# Substitutions in a nanobody against a Dinophyceae protein-tyrosine-phosphatase

The target is a protein-tyrosine-phosphatase from Dinophyceae.

Target sequence: MLSWCKRACFEDDGVHYLRVPVRDEQGADLLTHLGDAVDFIDSALAAGGVVLVHCKHGQSRSASVVAAWLMKANGWNPQQSLAHLKHCRPRVSPNCGFLRQLELFYESLS

Starting nanobody, numbered sequentially rather than by an antibody scheme: EVQLVESGGGLVQPGGSLRLSCAASGFTILVYEMSWVRQAPGKGLEWVSYIKGPRDTTNYADSVKGRFTISRDNSKNTLYLQMNSLRAEDTASYYCARFNHIYEEYTVWGQGTLVTVSS

Every structure described here, and the effect of every sequence change, comes from computational prediction rather than measurement.

## Round 1: Y32H

Y32H leaves the nanobody a stronger predicted binder than the starting design. In CDR1, Tyr32 rests against Gly35 on a target helix. Histidine keeps that contact and adds a hydrogen bond to the neighboring target residue, Asp36. The smaller ring probably helps by placing a nitrogen within reach of the carboxylate while still covering the glycine. This variant becomes the current lead.

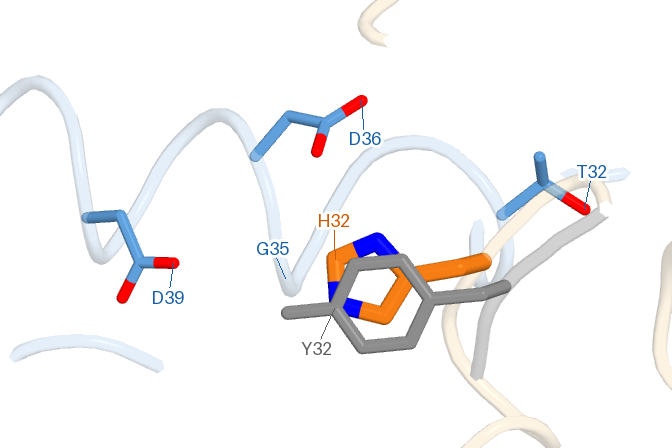
Y32H beside target Thr32, Gly35, Asp36 and Asp39, with the old side chain gray, the new one orange and target residues blue. Each close-up shows one of several predicted models, with close polar atoms joined by dashes; only those that persist from model to model count as bonds in the text.

## Round 2: L30R, V31L, F99Y and Y103K

With L30R, V31L, F99Y and Y103K together, the predicted grip on the target loosens sharply. In the current lead, CDR1 residues Leu30 and Val31 both meet target Leu31, and Val31 also meets target Phe105. In CDR3, Phe99 and Tyr103 only graze target Asp36 and Phe40, respectively. The variant cannot be placed reliably on the target. Added charge and bulk at a nonpolar patch could be responsible, but the four effects cannot be separated, and none of the substitutions is kept.

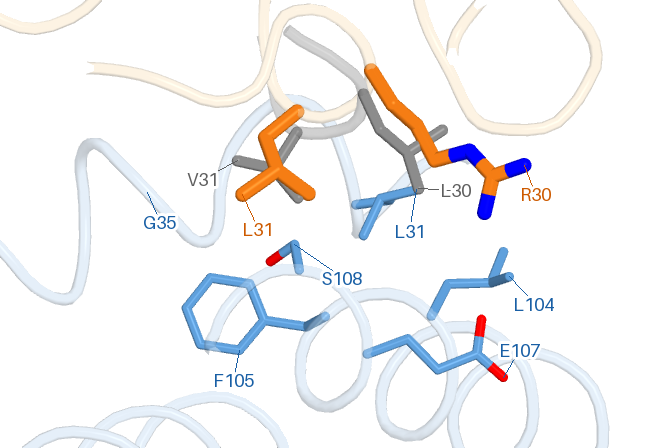
V31L and L30R near target Leu31, Gly35, Leu104 and Phe105.

## Round 3: H32K

Compared with the current lead, H32K is predicted to bind far more weakly. Binder His32 lies against target Gly35 and hydrogen-bonds to Asp36, whereas the lysine variant has no dependable binding geometry. Lysine might seem a natural partner for aspartate, but both tyrosine and histidine fare better, suggesting that a flat ring suits this spot more than a flexible, charged chain. His32 stays.

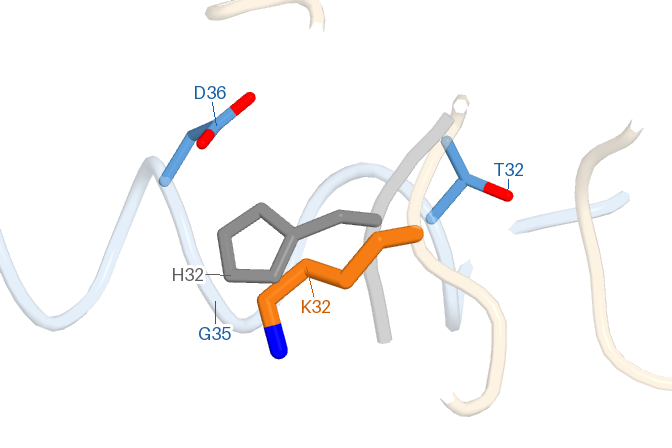
H32K laid onto the earlier design's pose, beside target Thr32, Gly35 and Asp36.

## Round 4: P54A

P54A makes the nanobody a weaker binder in the prediction. Pro54 in CDR2 sits against target Leu31 and Gln101, while alanine only brushes target Leu31 and Leu104. The losses spread: binder Arg55 gives up its hydrogen bond to the backbone of target Gly27, and binder His101 loses its packing against target Thr32. Proline probably supplies both a nonpolar surface and a restraint on loop shape, and it is retained.

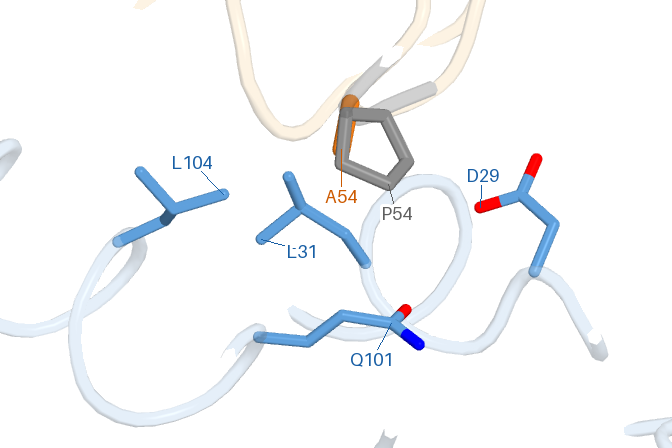
P54A with target Asp29, Leu31, Gln101 and Leu104.

## Round 5: F99L

The modelled grip of the F99L variant loosens. Phenylalanine and leucine alike make only marginal contact with target Asp36 from this CDR3 position. The difference appears in CDR1, where His32 loses its hydrogen bond to that aspartate. Phe99 may therefore act indirectly, supporting the loops that do touch the target. The current lead keeps it.

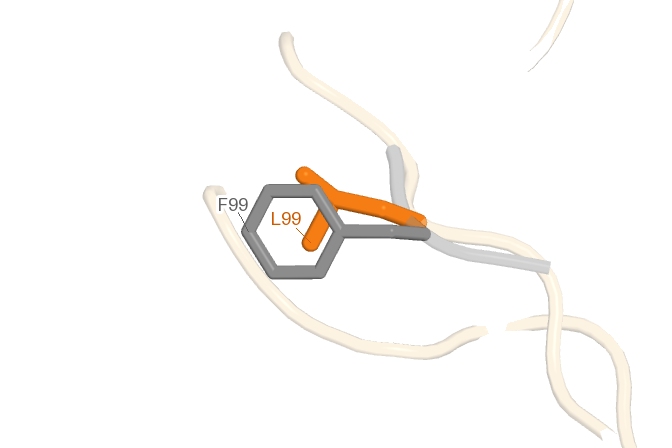
F99L, with no target residue close enough to be drawn.

## Round 6: G53S

Against the current lead, G53S is much weaker in predicted binding. Gly53 in CDR2 hydrogen-bonds through its backbone to target Thr32, and with serine no convincing complex emerges. Glycine allows a close backbone approach and conformations that other residues adopt poorly, so even a small side chain may be disruptive. The substitution is dropped.

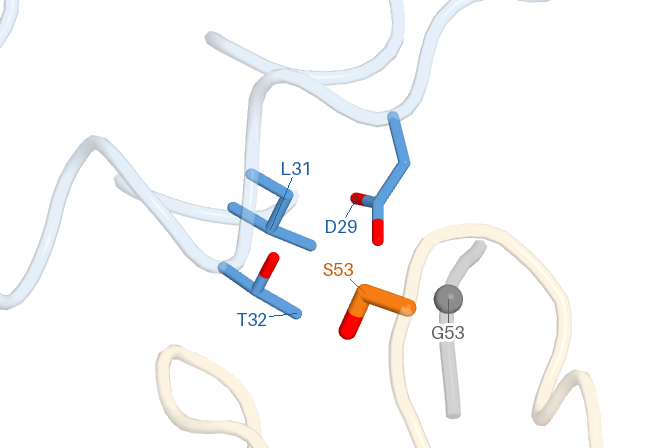
G53S near target Asp29, Leu31 and Thr32.

## Round 7: G53D

G53D is expected to leave the nanobody a far weaker binder. Its position on the target becomes uncertain, so the backbone hydrogen bond to target Thr32 cannot be traced. Repulsion from nearby target Asp29 might contribute, but neutral serine also fares badly, making the loss of glycine the simpler explanation. Binder Gly53 stays.

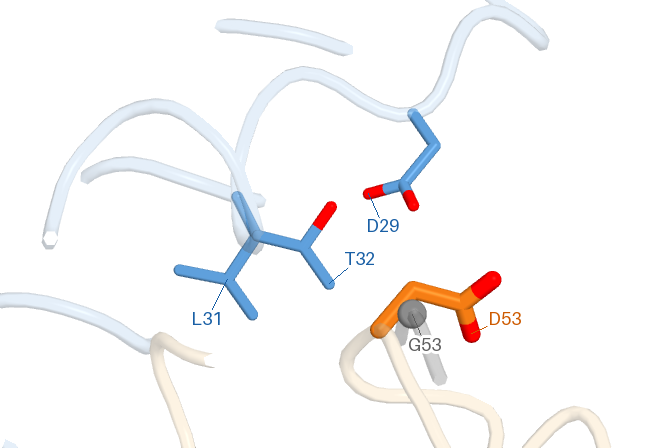
G53D beside target Asp29, Leu31 and Thr32.

## Round 8: G53M

The computed grip of the G53M variant slackens greatly. Where glycine brings the CDR2 backbone up to target Thr32, methionine yields no trustworthy arrangement. Small polar, acidic and nonpolar replacements now share the same outcome, which points to limited space or backbone geometry more than to side-chain chemistry. The current lead is unchanged.

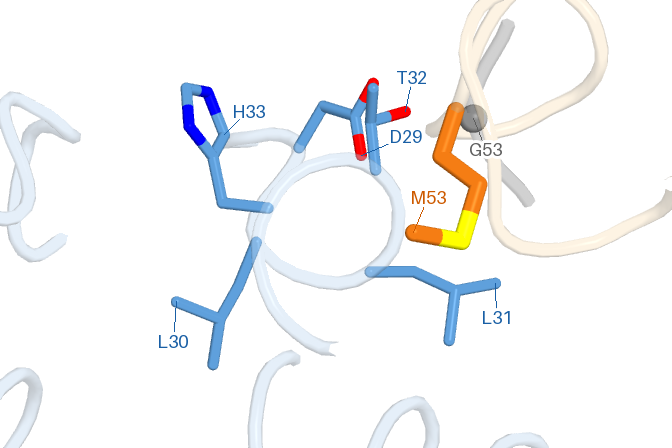
G53M laid onto the earlier design's pose, with target Asp29 through His33.

## Round 9: N100E

Relative to the current lead, N100E has far weaker predicted binding. Asn100 in CDR3 just reaches target Asp36, and the glutamate variant has no well-defined placement. A longer, negatively charged side chain could repel that aspartate, which binder His32, His101 and Ile102 all engage. Even a position with little direct contact can thus be sensitive to change. Asn100 is retained.

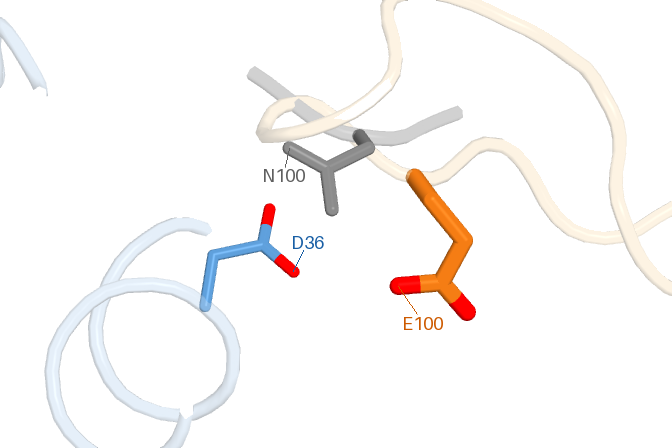
N100E next to target Asp36.

## Round 10: V31T, H32Y, P54V and R55D

Together, V31T, H32Y, P54V and R55D leave a much weaker predicted binder, with no reliable bound structure. Threonine adds polarity where binder Val31 meets target Leu31 and Phe105, and tyrosine reverses round 1. In CDR2, valine replaces the proline lying against target Leu31 and Gln101, while aspartate replaces the arginine bonded to the backbone of target Gly27. Any of these could hurt, and the set is discarded.

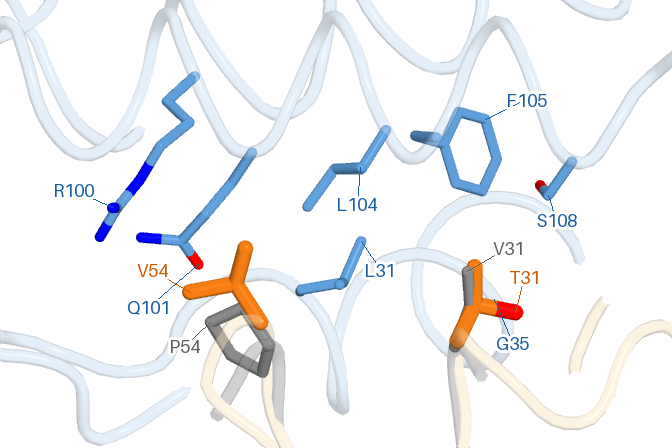
V31T and P54V among target Leu31, Gly35, Gln101, Leu104 and Phe105.

## Round 11: T28M, L30I, F99G and N100S

With T28M, L30I, F99G and N100S, the predicted hold on the target weakens severely. In the current lead, Thr28 rests on target Ser108 and hydrogen-bonds to its backbone, Leu30 meets target Leu31, and Phe99 and Asn100 skim target Asp36. The variant's contacts are too uncertain to compare. Removing the Phe99 ring is a plausible cause given round 5, but this round does not isolate it. The set is not carried forward.

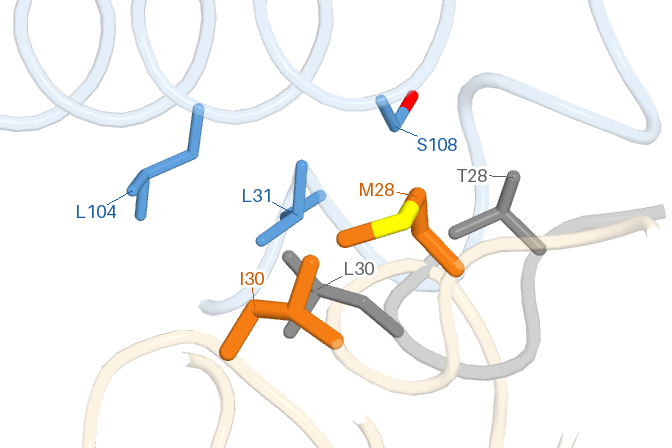
T28M and L30I with target Leu31, Leu104 and Ser108.

## Round 12: V31F, H32Y, P54N and N100K

Set against the current lead, the combination of V31F, H32Y, P54N and N100K is computed to bind far more weakly. It enlarges the binder residue facing target Leu31 and Phe105, removes the histidine bonded to target Asp36, and replaces the CDR2 proline. No credible complex results. If binder Lys100 gains any attraction to target Asp36, that does not rescue the combination, which is rejected.

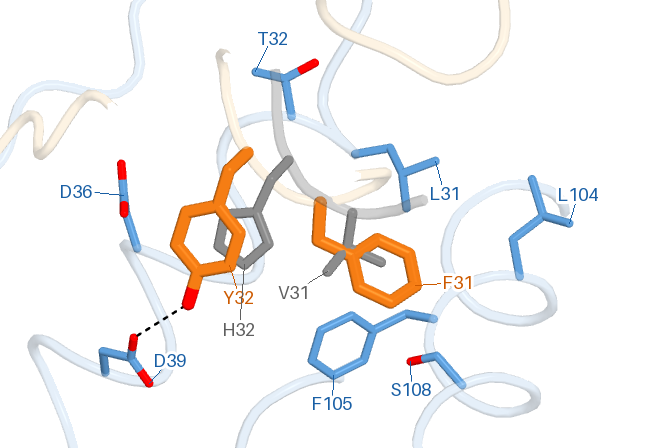
V31F and H32Y near target Leu31, Thr32, Asp36 and Phe105.

## Round 13: L30V

L30V leaves the nanobody a far weaker binder by prediction. Binder Leu30 makes nonpolar contact with target Leu31, while the valine variant cannot be positioned with confidence. Valine is also hydrophobic but is one carbon shorter, so it may fail to reach the target surface. A seemingly conservative substitution can be costly, and Leu30 stays.

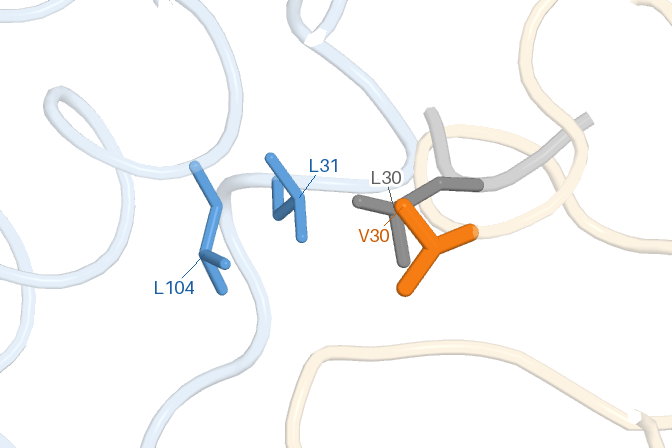
L30V beside target Leu31 and Leu104.

## Round 14: L30K

The expected grip of the L30K variant loosens drastically, and its binding geometry is unresolved. Lysine has the length that valine lacks, but it brings a charge to the place where binder Leu30 touches target Leu31. The two rounds together suggest that this position needs both reach and nonpolar character. The current lead stands.

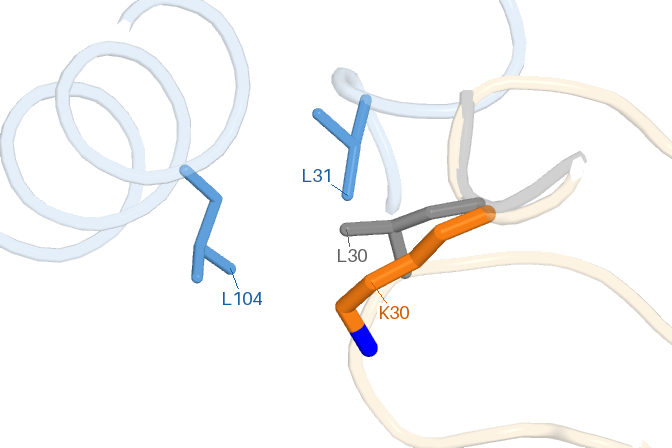
L30K laid onto the earlier design's pose, near target Leu31 and Leu104.

## Round 15: T28P, L30I, V31A and N100S

Compared with the current lead, the variant carrying T28P, L30I, V31A and N100S is predicted to bind more strongly. Binder Ile30 keeps the contact with target Leu31 and also reaches Leu104. Binder Ala31 gives up valine's contact with target Leu31 but stays against Phe105, and its backbone now hydrogen-bonds to the backbone of target Gly35. The smaller side chain may let CDR1 settle closer to the helix.

There are losses too. Binder Pro28 still rests on target Ser108 but lacks threonine's hydrogen bond, binder His32 no longer bonds to target Asp36, and binder His101 stops packing against target Thr32. Ser100, like the asparagine before it, only grazes target Asp36. No single substitution can take the credit; indeed, L30I and N100S also appear in the unsuccessful round 11. All four enter the current lead.

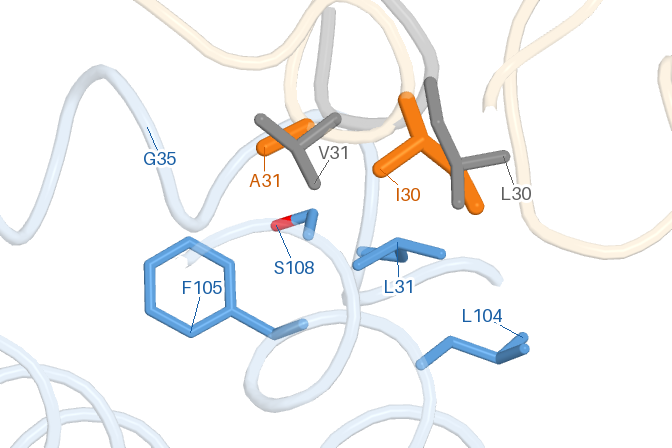
V31A and L30I with target Leu31, Gly35, Leu104, Phe105 and Ser108.

## Round 16: A31D

A31D makes the nanobody a much weaker predicted binder. Binder Ala31 touches target Phe105 while bonding through its backbone to Gly35, and the aspartate variant finds no dependable fit. A carboxylate in this close, largely nonpolar space would probably shed water without gaining a compensating partner. Ala31 is kept.

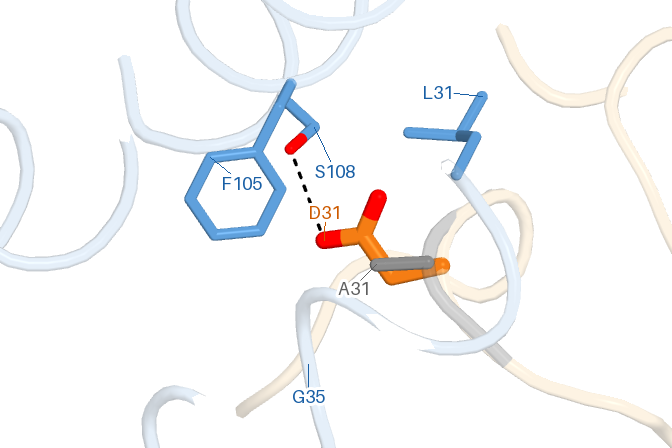
A31D among target Leu31, Gly35, Phe105 and Ser108.

## Round 17: I30Y, A31Q, K52T and I102V

With I30Y, A31Q, K52T and I102V, the modelled grip becomes far looser, and the new contacts cannot be assigned. The CDR1 substitutions add bulk and polarity opposite target Leu31, Leu104 and Phe105. The others shorten binder Lys52, which lies against target Thr32, and binder Ile102, which meets target Leu18, Asp36 and Phe40. Crowding at one site and lost packing at the others are both plausible. None of the four is adopted.

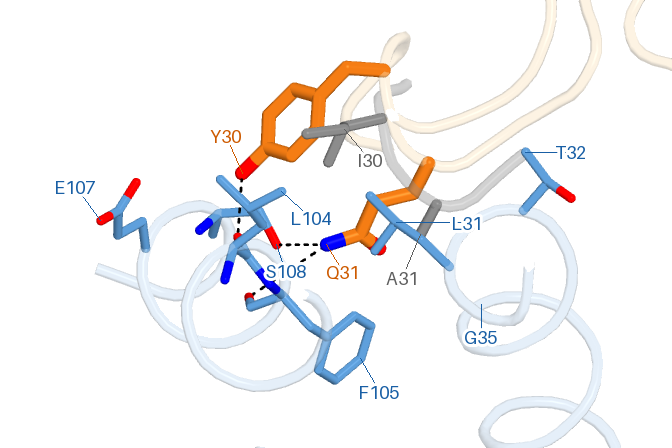
A31Q and I30Y near target Leu31, Gly35, Leu104 and Phe105.

## Round 18: E33L

Against the current lead, E33L is stronger in predicted binding. Glutamate and leucine at this CDR1 position both make only glancing contact with target Thr32, so direct packing does not explain the gain. Elsewhere, binder His101 acquires a hydrogen bond to target Asp36. Leucine may help position CDR3, or removing a negative charge may ease the approach to an acidic surface. E33L joins the current lead.

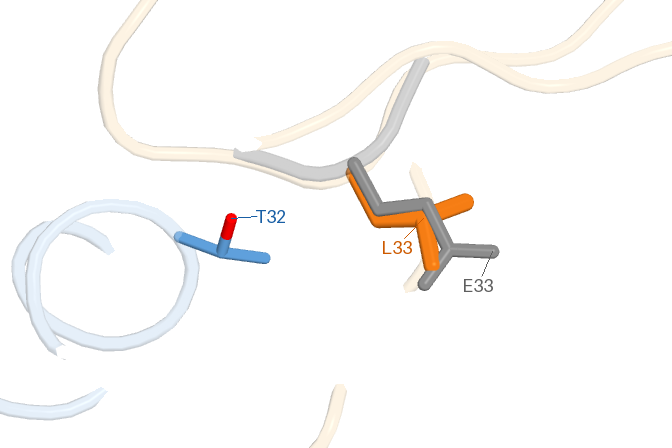
E33L beside target Thr32.

## Round 19: A31L

A31L is predicted to leave the nanobody a far weaker binder. The new leucine contacts target Leu31 and Ser108 as well as Phe105, but the backbone hydrogen bond between binder Ala31 and target Gly35 disappears. The larger side chain probably props the loop away from the helix, so touching more residues need not mean fitting better. Ala31 stays.

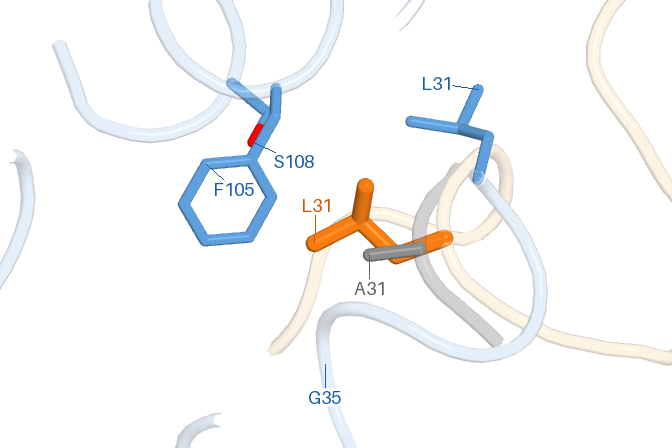
A31L with target Leu31, Gly35, Phe105 and Ser108.

## The resulting design: T28P, L30I, V31A, Y32H, E33L and N100S

The best design overall is the one from round 18, which also carries the substitutions from rounds 1 and 15. It is predicted to bind far better than the starting nanobody, and its interface is modelled with confidence.

Final sequence: EVQLVESGGGLVQPGGSLRLSCAASGFPIIAHLMSWVRQAPGKGLEWVSYIKGPRDTTNYADSVKGRFTISRDNSKNTLYLQMNSLRAEDTASYYCARFSHIYEEYTVWGQGTLVTVSS

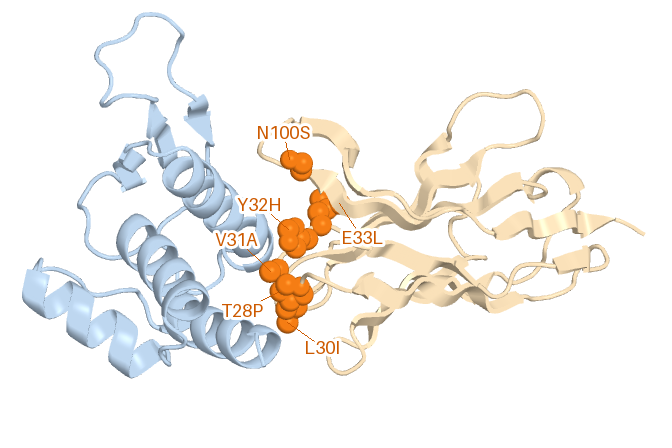
The whole final complex, with the target pale blue, the binder pale orange and the side chains that differ from the start as orange spheres.

## What this target wants from a binder

The predictions favor a closely fitted, nonpolar CDR1 against target Leu31, Leu104 and Phe105. Binder position 30 suits isoleucine or leucine, whereas shorter valine and charged lysine fare badly. Position 31 appears to need a small nonpolar residue: valine is tolerated, alanine accompanies a backbone hydrogen bond to target Gly35, and leucine and aspartate are strongly disfavored. At position 32, histidine is preferred to tyrosine and greatly to lysine. Binder Pro28 rests on target Ser108, although its own contribution is not isolated.

In CDR2, the predictions favor Gly53, whose backbone bonds to target Thr32, followed by Pro54 against target Asp29, Leu31 and Gln101. Every replacement tried for the glycine is very costly. On either side, binder Lys52 touches target Thr32 and binder Arg55 bonds to the backbone of target Gly27.

In CDR3, Arg98 forms a salt bridge with target Asp39, His101 lies against target His33 and hydrogen-bonds to Asp36, and Ile102 packs against target Leu18, Asp36 and Phe40. These contacts suggest a need for a positive charge, a hydrogen-bonding ring and a hydrophobic side chain, respectively, though none is varied alone. Around them, the predictions favor phenylalanine over leucine at binder position 99 and avoiding glutamate at positions 33 and 100, even though all three scarcely touch the target.